Student: How does a binder hold a site that offers both a greasy helix face and a strand with backbone groups to pair? The target is a DUF2007 domain-containing protein from Pleurocapsales: MSWIVVRTTQARWEAELMQQILAAYDIPSRVVDIGTGVYCGQGSQAALQVRSQDQWTALLLLSSPEDEN

The starting nanobody, numbered sequentially rather than by an antibody scheme, is: QVQLQESGGGLVQAGGSLRLSCTASGRSISTYDMGWFRQAPGKEREFVATVSSDGRYTDYADSVKGRFTISRDNAKNTVYLQMNSLKPEDTAVYYCAALVVDYYRGGNQKLYWGQGTQVTVSS

Folding the sequences together gives this model.
Amino acid sequence: MSWIVVRTTQARWEAELMQQILAAYDIPSRVVDIGTGVYCGQGSQAALQVRSQDQWTALLLLSSPEDEN
Amino acid sequence: QVQLQESGGGLVQAGGSLRLSCTASGRSISTYDMGWFRQAPGKEREFVATVSSDGRYTDYADSVKGRFTISRDNAKNTVYLQMNSLKPEDTAVYYCAALVVDYYRGGNQKLYWGQGTQVTVSS
């Protein structure tokens, strides 16, 4: 089992929102500060990580046909 | 950006076979992992199968293992799903998806979806 990044965001709260979506489907995830997000003002970039076996399910849950318009 | 179009859906009797195709345009799929998903009436869209960009790695949902085979032909910019031993439970709209990495946003991963093709398995 390994942790892989599926999303990077410009602010931590964005990754935490996605983490809440995954948690509703019992998908373990981690939000890690990347420490390089200062280019866009006061937020720091974050990475949302999931287990490698959960990659495709996590990506599905974070996408929808309406969002991919 | 990549555009995906599925084909090959239709009505088939239980126990039958069907082959879906997903043809990409706009960009080559040679660098993208590709997958198939499906959504049955009244249910959530679910993962079916994936193949890595180089074709070396495949994975399947437990419900289709041994019956479905994903493959890709990068020269034709096309991904296939061979569906054998079809069951009424396989009835769904089948979607092709490309995993695209957004290098401008720190390697963020996104799924790009096709339009879908209907598969109906009658008893």

Tutor: It surrounds the target's helical Trp56, Leu59 and Leu60 with framework and loop residues, while CDR3 follows the target strand from Val5 to Thr8. All structures and binding changes here are computed, not measured.

Student: Binder Gln109 hydrogen-bonds with target Val5, Val6, Arg7 and Gln55, and rests against Val6 and Leu59. Does p.Gln109Val weaken the interaction?

Tutor: Yes, predicted binding weakens, and no reliable pose emerges. Valine probably misses the bonds made by glutamine's amide.

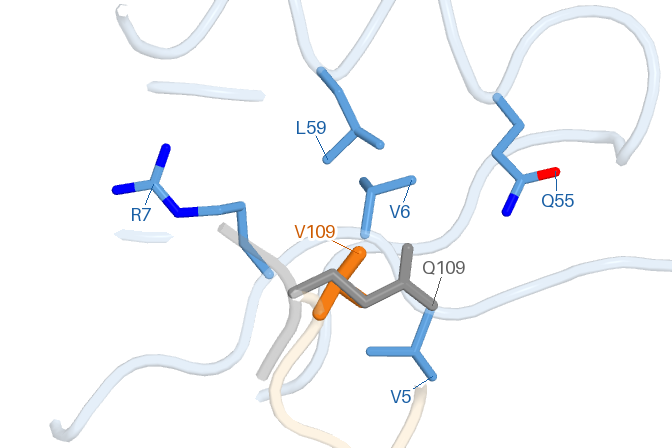
Swap p.Gln109Val, with the old side chain gray, the new one orange, and target Val5, Val6, Arg7, Gln55 and Leu59 blue. The close-ups each come from a single predicted structure, whose polar contacts are dashed; only those that persist from model to model count as bonds in the text.

Student: Binder Asn108 lies against target Arg7 and bonds to Thr8's backbone. Characterise the effect of p.Asn108Trp.

Tutor: Unfavourable: modelled binding suffers, and the placement is uncertain. An indole may be too bulky for this polar spot.

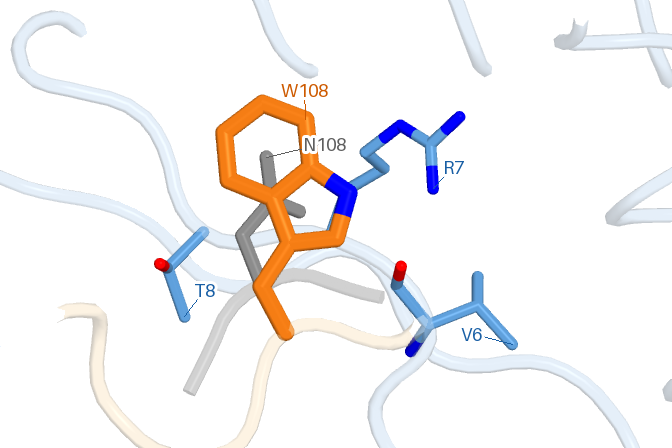
Swap p.Asn108Trp beside target Val6, Arg7 and Thr8.

Student: Binder Thr50, in CDR2, touches and hydrogen-bonds to target Trp56. Would p.Thr50Met tighten or loosen the grip?

Tutor: Tighten it, by prediction, making this variant the incumbent. Methionine gives up the hydrogen bond but keeps the packing, perhaps moulding its flexible chain better to the ring.

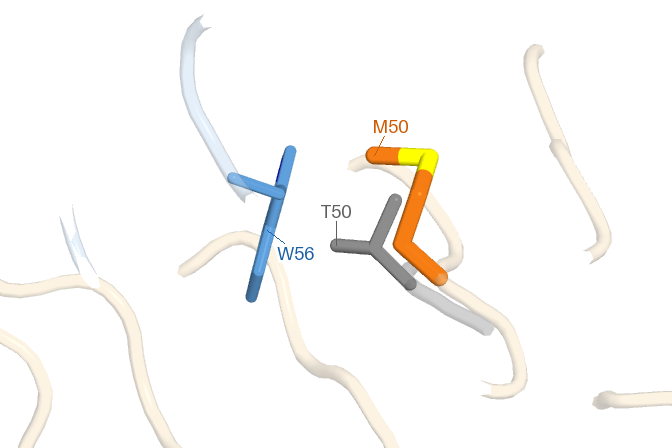
Swap p.Thr50Met beside target Trp56.

Student: Does p.Met50Leu, replacing that new partner of target Trp56, weaken the interaction?

Tutor: Yes, sharply in the prediction, leaving no dependable pose. Leucine is also hydrophobic, so shape presumably matters here.

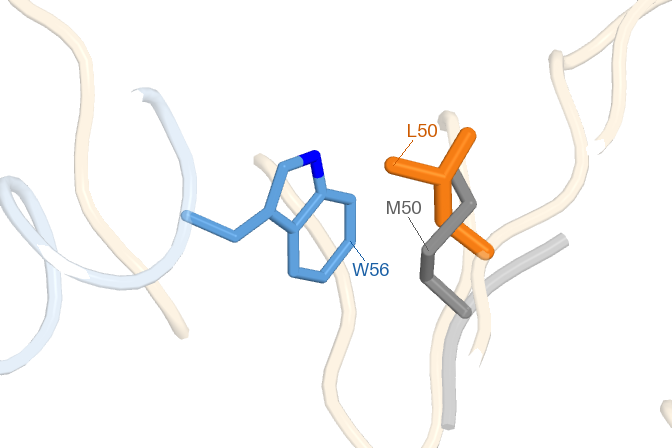
Swap p.Met50Leu beside target Trp56.

Student: Binder Met50 meets target Trp56, Asn108 meets the strand, and Leu111 covers target Trp56, Leu59 and Leu60. Characterise p.Met50Pro, p.Asn108Tyr and p.Leu111Gln together.

Tutor: Very unfavourable: computed binding drops, with no settled placement. Both helix and strand contacts may suffer, but no single swap can be blamed.

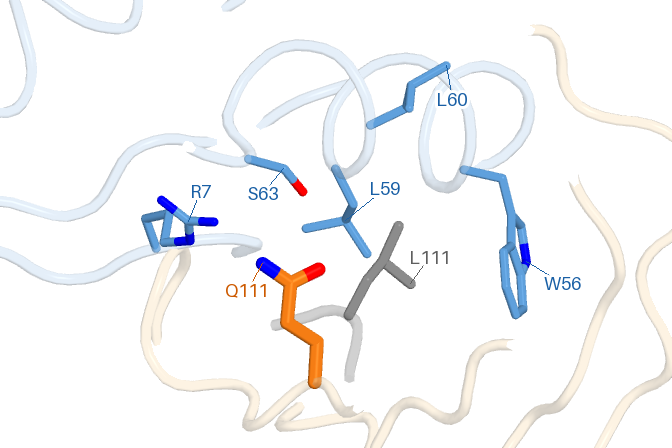
Swap p.Leu111Gln, laid onto the earlier pose, near target Trp56, Leu59 and Leu60.

Student: Would p.Asn108Asp, where the binder meets target Arg7 and Thr8, tighten or loosen the grip?

Tutor: Neither, the model suggests, so Asn108 stays. Aspartate keeps both contacts and adds a hydrogen bond to Thr8. A small polar group seems sufficient, charged or not.

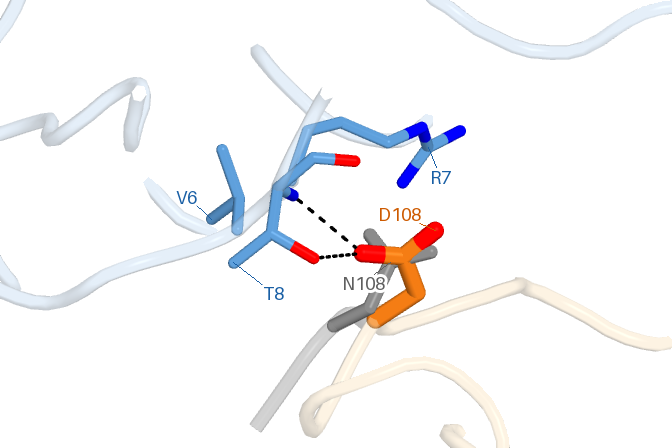
Swap p.Asn108Asp beside target Val6, Arg7 and Thr8.

Student: Does p.Leu111Trp, replacing the leucine over target Trp56, Leu59 and Leu60, weaken the interaction?

Tutor: Yes, the predicted loss is large, and no trustworthy pose remains. Tryptophan probably overfills the space against the helix.

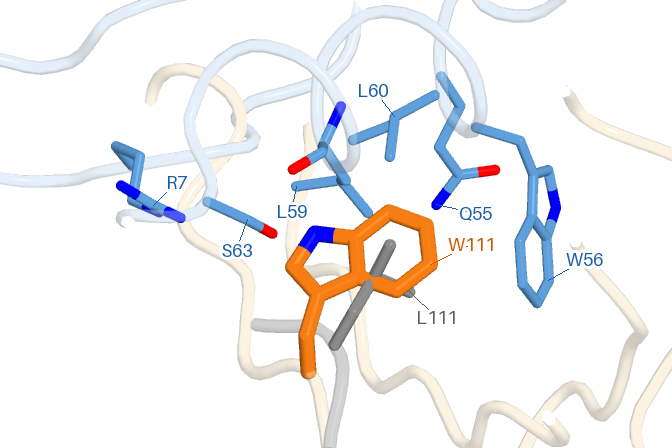
Swap p.Leu111Trp, laid onto the earlier pose, near target Trp56, Leu59 and Leu60.

Student: Binder Thr31 has no steady contact, Leu99 touches target Gln55, Trp56 and Leu59, and binder Arg105 grazes target Thr8. Characterise p.Thr31Ser, p.Leu99Asp and p.Arg105Tyr together.

Tutor: Strongly unfavourable for modelled binding, with the pose unresolved. Charge beside the greasy helix is a suspect, though this variant cannot separate the swaps.

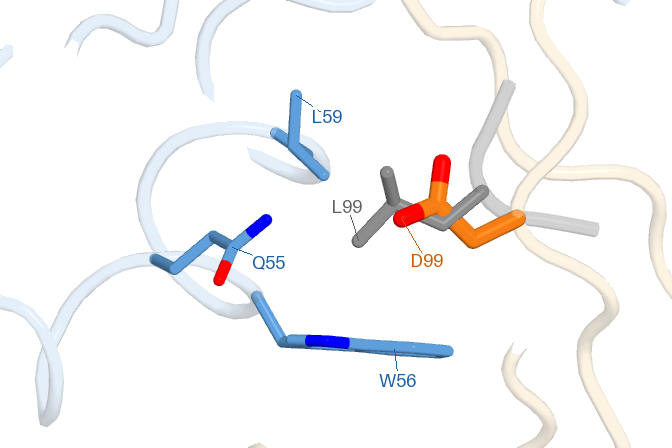
Swap p.Leu99Asp beside target Gln55, Trp56 and Leu59.

Student: In the binder's CDR1, Asp33 leans on target Trp56 and Gly35 brushes it, while Gln109 in CDR3 holds the strand. Would p.Asp33Trp, p.Gly35Phe and p.Gln109His tighten or loosen the grip?

Tutor: Loosen it greatly, by prediction, without a convincing pose. Crowding around Trp56, lost strand bonds, or both could be responsible.

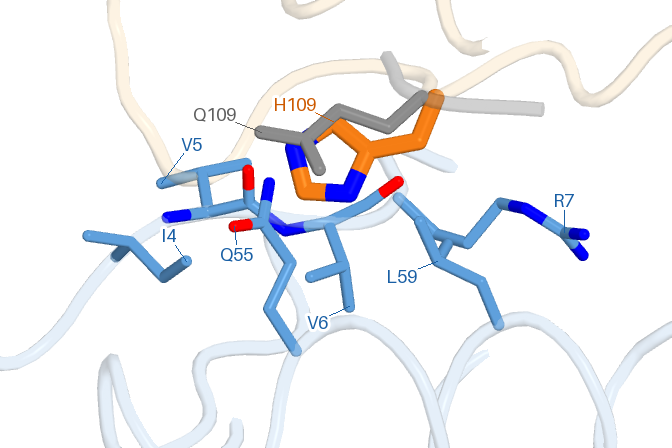
Swap p.Gln109His, laid onto the earlier pose, near target Val5, Val6, Arg7 and Gln55.

Student: Binder Leu99 and Leu111 cover the helix, and Asn108 meets the strand. Do p.Leu99Met, p.Asn108Asp and p.Leu111Arg weaken the interaction?

Tutor: Yes, computed binding falls steeply, and the placement is unreliable. Asp108 alone is neutral, which points toward the leucine swaps, perhaps arginine's charge on a hydrophobic patch.

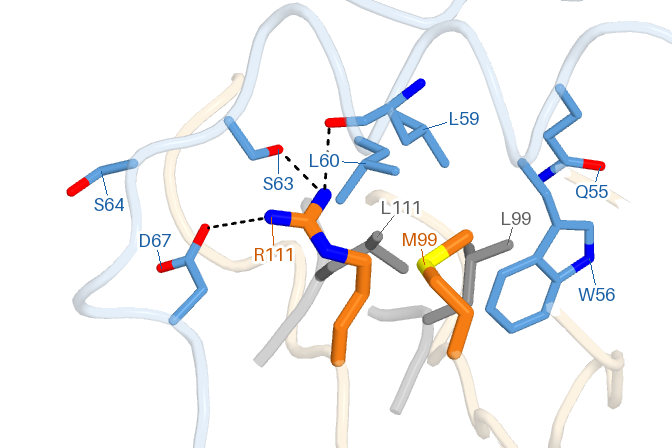
Swaps p.Leu111Arg and p.Leu99Met near target Gln55, Trp56, Leu59 and Leu60.

Student: Characterise p.Leu99Asp alone, replacing the leucine against target Gln55, Trp56 and Leu59.

Tutor: Very unfavourable: predicted binding suffers, with no clear pose. This swap is enough by itself, probably because burying a carboxylate is costly.

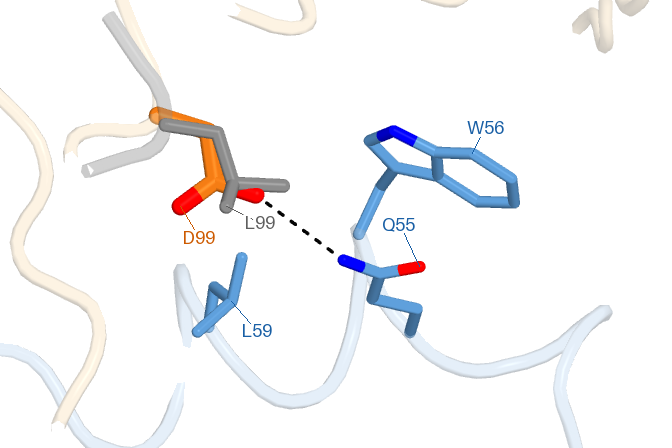
Swap p.Leu99Asp with target Gln55, Trp56 and Leu59.

Student: Binder Gly106, in CDR3, only skims target Val5 and Thr8. Would p.Gly106Leu tighten or loosen the grip?

Tutor: Neither, in the model, so glycine stays. Leucine bonds to Thr8 through its backbone, and its side chain apparently adds little.

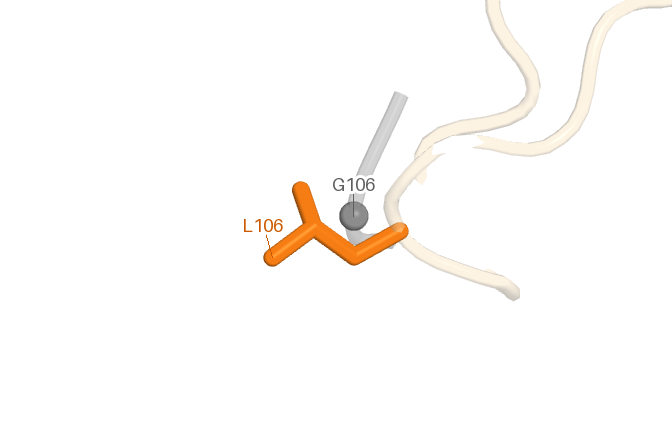
Swap p.Gly106Leu, with the old binder laid onto the new pose.

Student: Binder Lys110, also in CDR3, has no lasting target contact. Does p.Lys110Thr weaken the interaction?

Tutor: No, the predicted interaction tightens, and Thr110 joins Met50 in the incumbent. Threonine has no steady partner either, so contacts do not explain the gain.

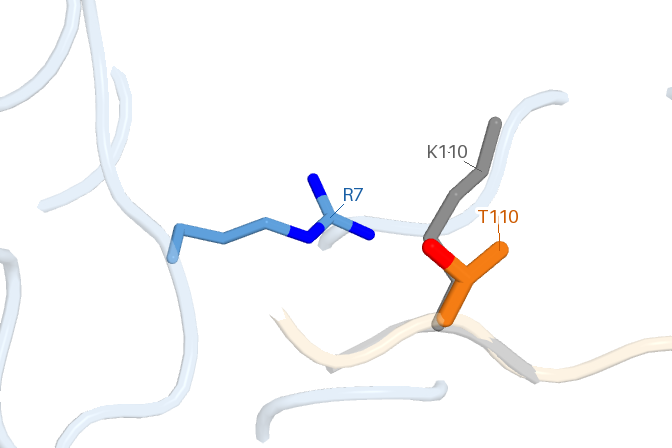
Swap p.Lys110Thr near target Arg7.

Student: Characterise p.Gln109Met, replacing the glutamine that links the target strand to Gln55 and Leu59.

Tutor: Strongly unfavourable for computed binding. Methionine keeps the backbone bond to target Arg7 and the packing against Leu59, but loses Val5, Val6 and Gln55. Similar length apparently cannot replace the amide.

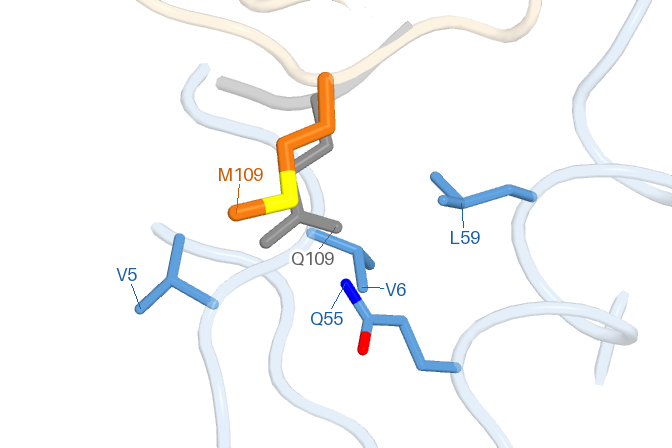
Swap p.Gln109Met among target Val5, Val6, Gln55 and Leu59.

Student: Would p.Gln109Phe, at that same link between strand and helix, tighten or loosen the grip?

Tutor: Loosen it markedly, the model predicts, with no credible pose. Like valine and methionine, phenylalanine lacks the amide this position seems to need.

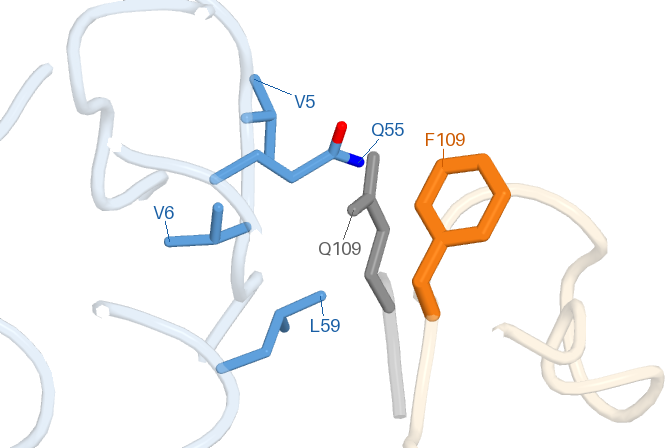
Swap p.Gln109Phe among target Val5, Val6, Gln55 and Leu59.

Student: Does p.Gly106Arg, at the glycine skimming target Val5 and Thr8, weaken the interaction?

Tutor: Yes, predicted binding is much weaker, although arginine bonds to target Gln45 and binder Asn108 gains a bond to target Thr8. Those contacts do not explain the loss. Since leucine is tolerated, charge or reach may be the trouble.

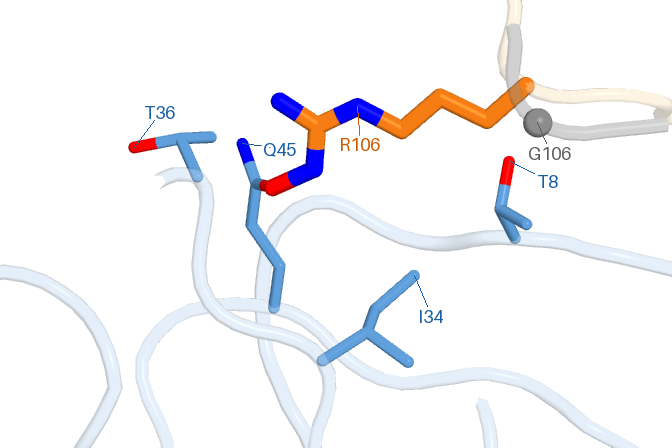
Swap p.Gly106Arg near target Thr8, Ile34, Thr36 and Gln45.

Student: Binder Met34, in CDR1, grazes target Trp56, while Tyr104 and Tyr112 in CDR3 have no steady contact. Characterise p.Met34Ile, p.Tyr104Ser and p.Tyr112Thr together.

Tutor: Favourable: modelled binding improves, and all three enter the incumbent. Ile34 still only grazes Trp56, and the others remain without partners. Binder Trp113 gains contact with target Asp67, while binder Leu99 loses target Gln55 and Leu59. The effect may be indirect, and no one swap earns the credit.

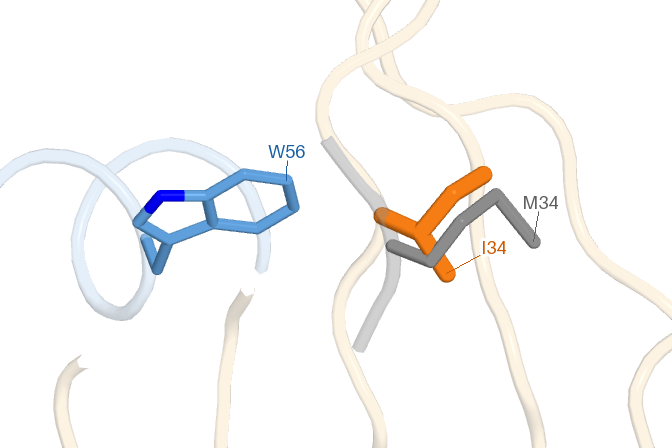
Swap p.Met34Ile near target Trp56.

Student: Binder Ala97, at the base of CDR3, hardly reaches target Trp56. Would p.Ala97Trp tighten or loosen the grip?

Tutor: Loosen it greatly, by prediction. The new ring meets Trp56, binder Asn108 gains packing with target Thr8, and binder Leu111 gains target Leu60 and Ser63. However, binder Asp33 and Phe37 lose Trp56, and binder Glu44 loses its bond to target Tyr25. The bulk probably displaces an existing fit.

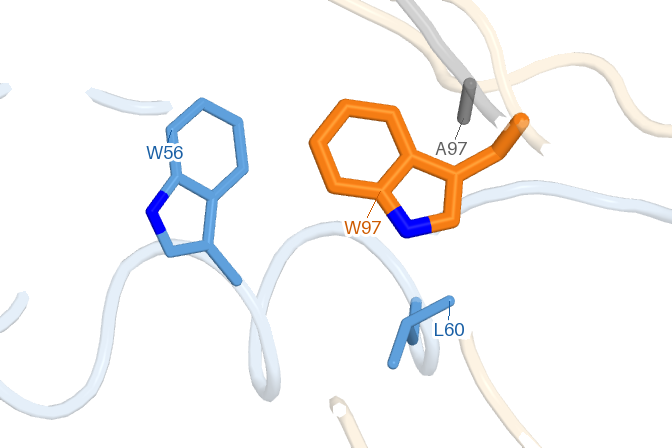
Swap p.Ala97Trp beside target Trp56 and Leu60.

Student: Which design comes out best overall?

Tutor: The incumbent carrying p.Met34Ile, p.Thr50Met, p.Tyr104Ser, p.Lys110Thr and p.Tyr112Thr. It is predicted to bind far better than the start, with a confidently modelled interface: QVQLQESGGGLVQAGGSLRLSCTASGRSISTYDIGWFRQAPGKEREFVAMVSSDGRYTDYADSVKGRFTISRDNAKNTVYLQMNSLKPEDTAVYYCAALVVDYSRGGNQTLTWGQGTQVTVSS

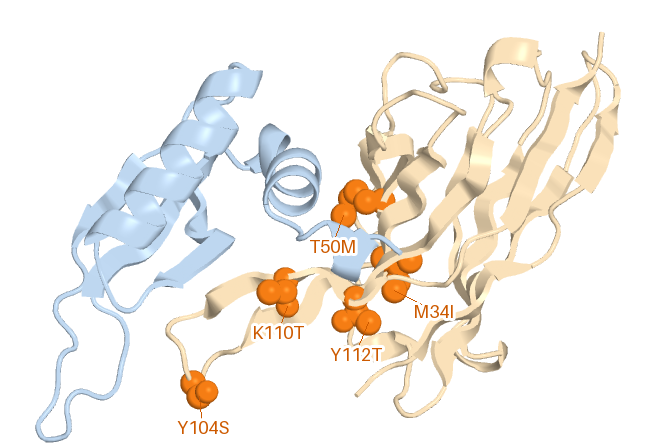
The final complex, with the target pale blue, the binder pale orange, and side chains that differ from the start as orange spheres.

Student: So what does this target want from a binder?

Tutor: The predictions favour a snug, mostly hydrophobic cradle for target Trp56, formed by binder Asp33, Phe37, Phe47, Met50, Leu99 and Leu111. Methionine is preferred over threonine or leucine at 50. Binder Phe37, Arg45 and Trp113 cover target Leu60, and framework hydrogen bonds reach target Tyr25 and Asp67 to Asn69, though no swap tests those framework residues.

Along the strand, they favour glutamine at binder position 109 and a small polar residue, asparagine or aspartate, at 108. Away from direct contact, they favour Thr110 and the combination of Ile34, Ser104 and Thr112. They argue against aspartate at 99, arginine at 106, nonpolar replacements at 109, and tryptophan at 97, 108 or 111.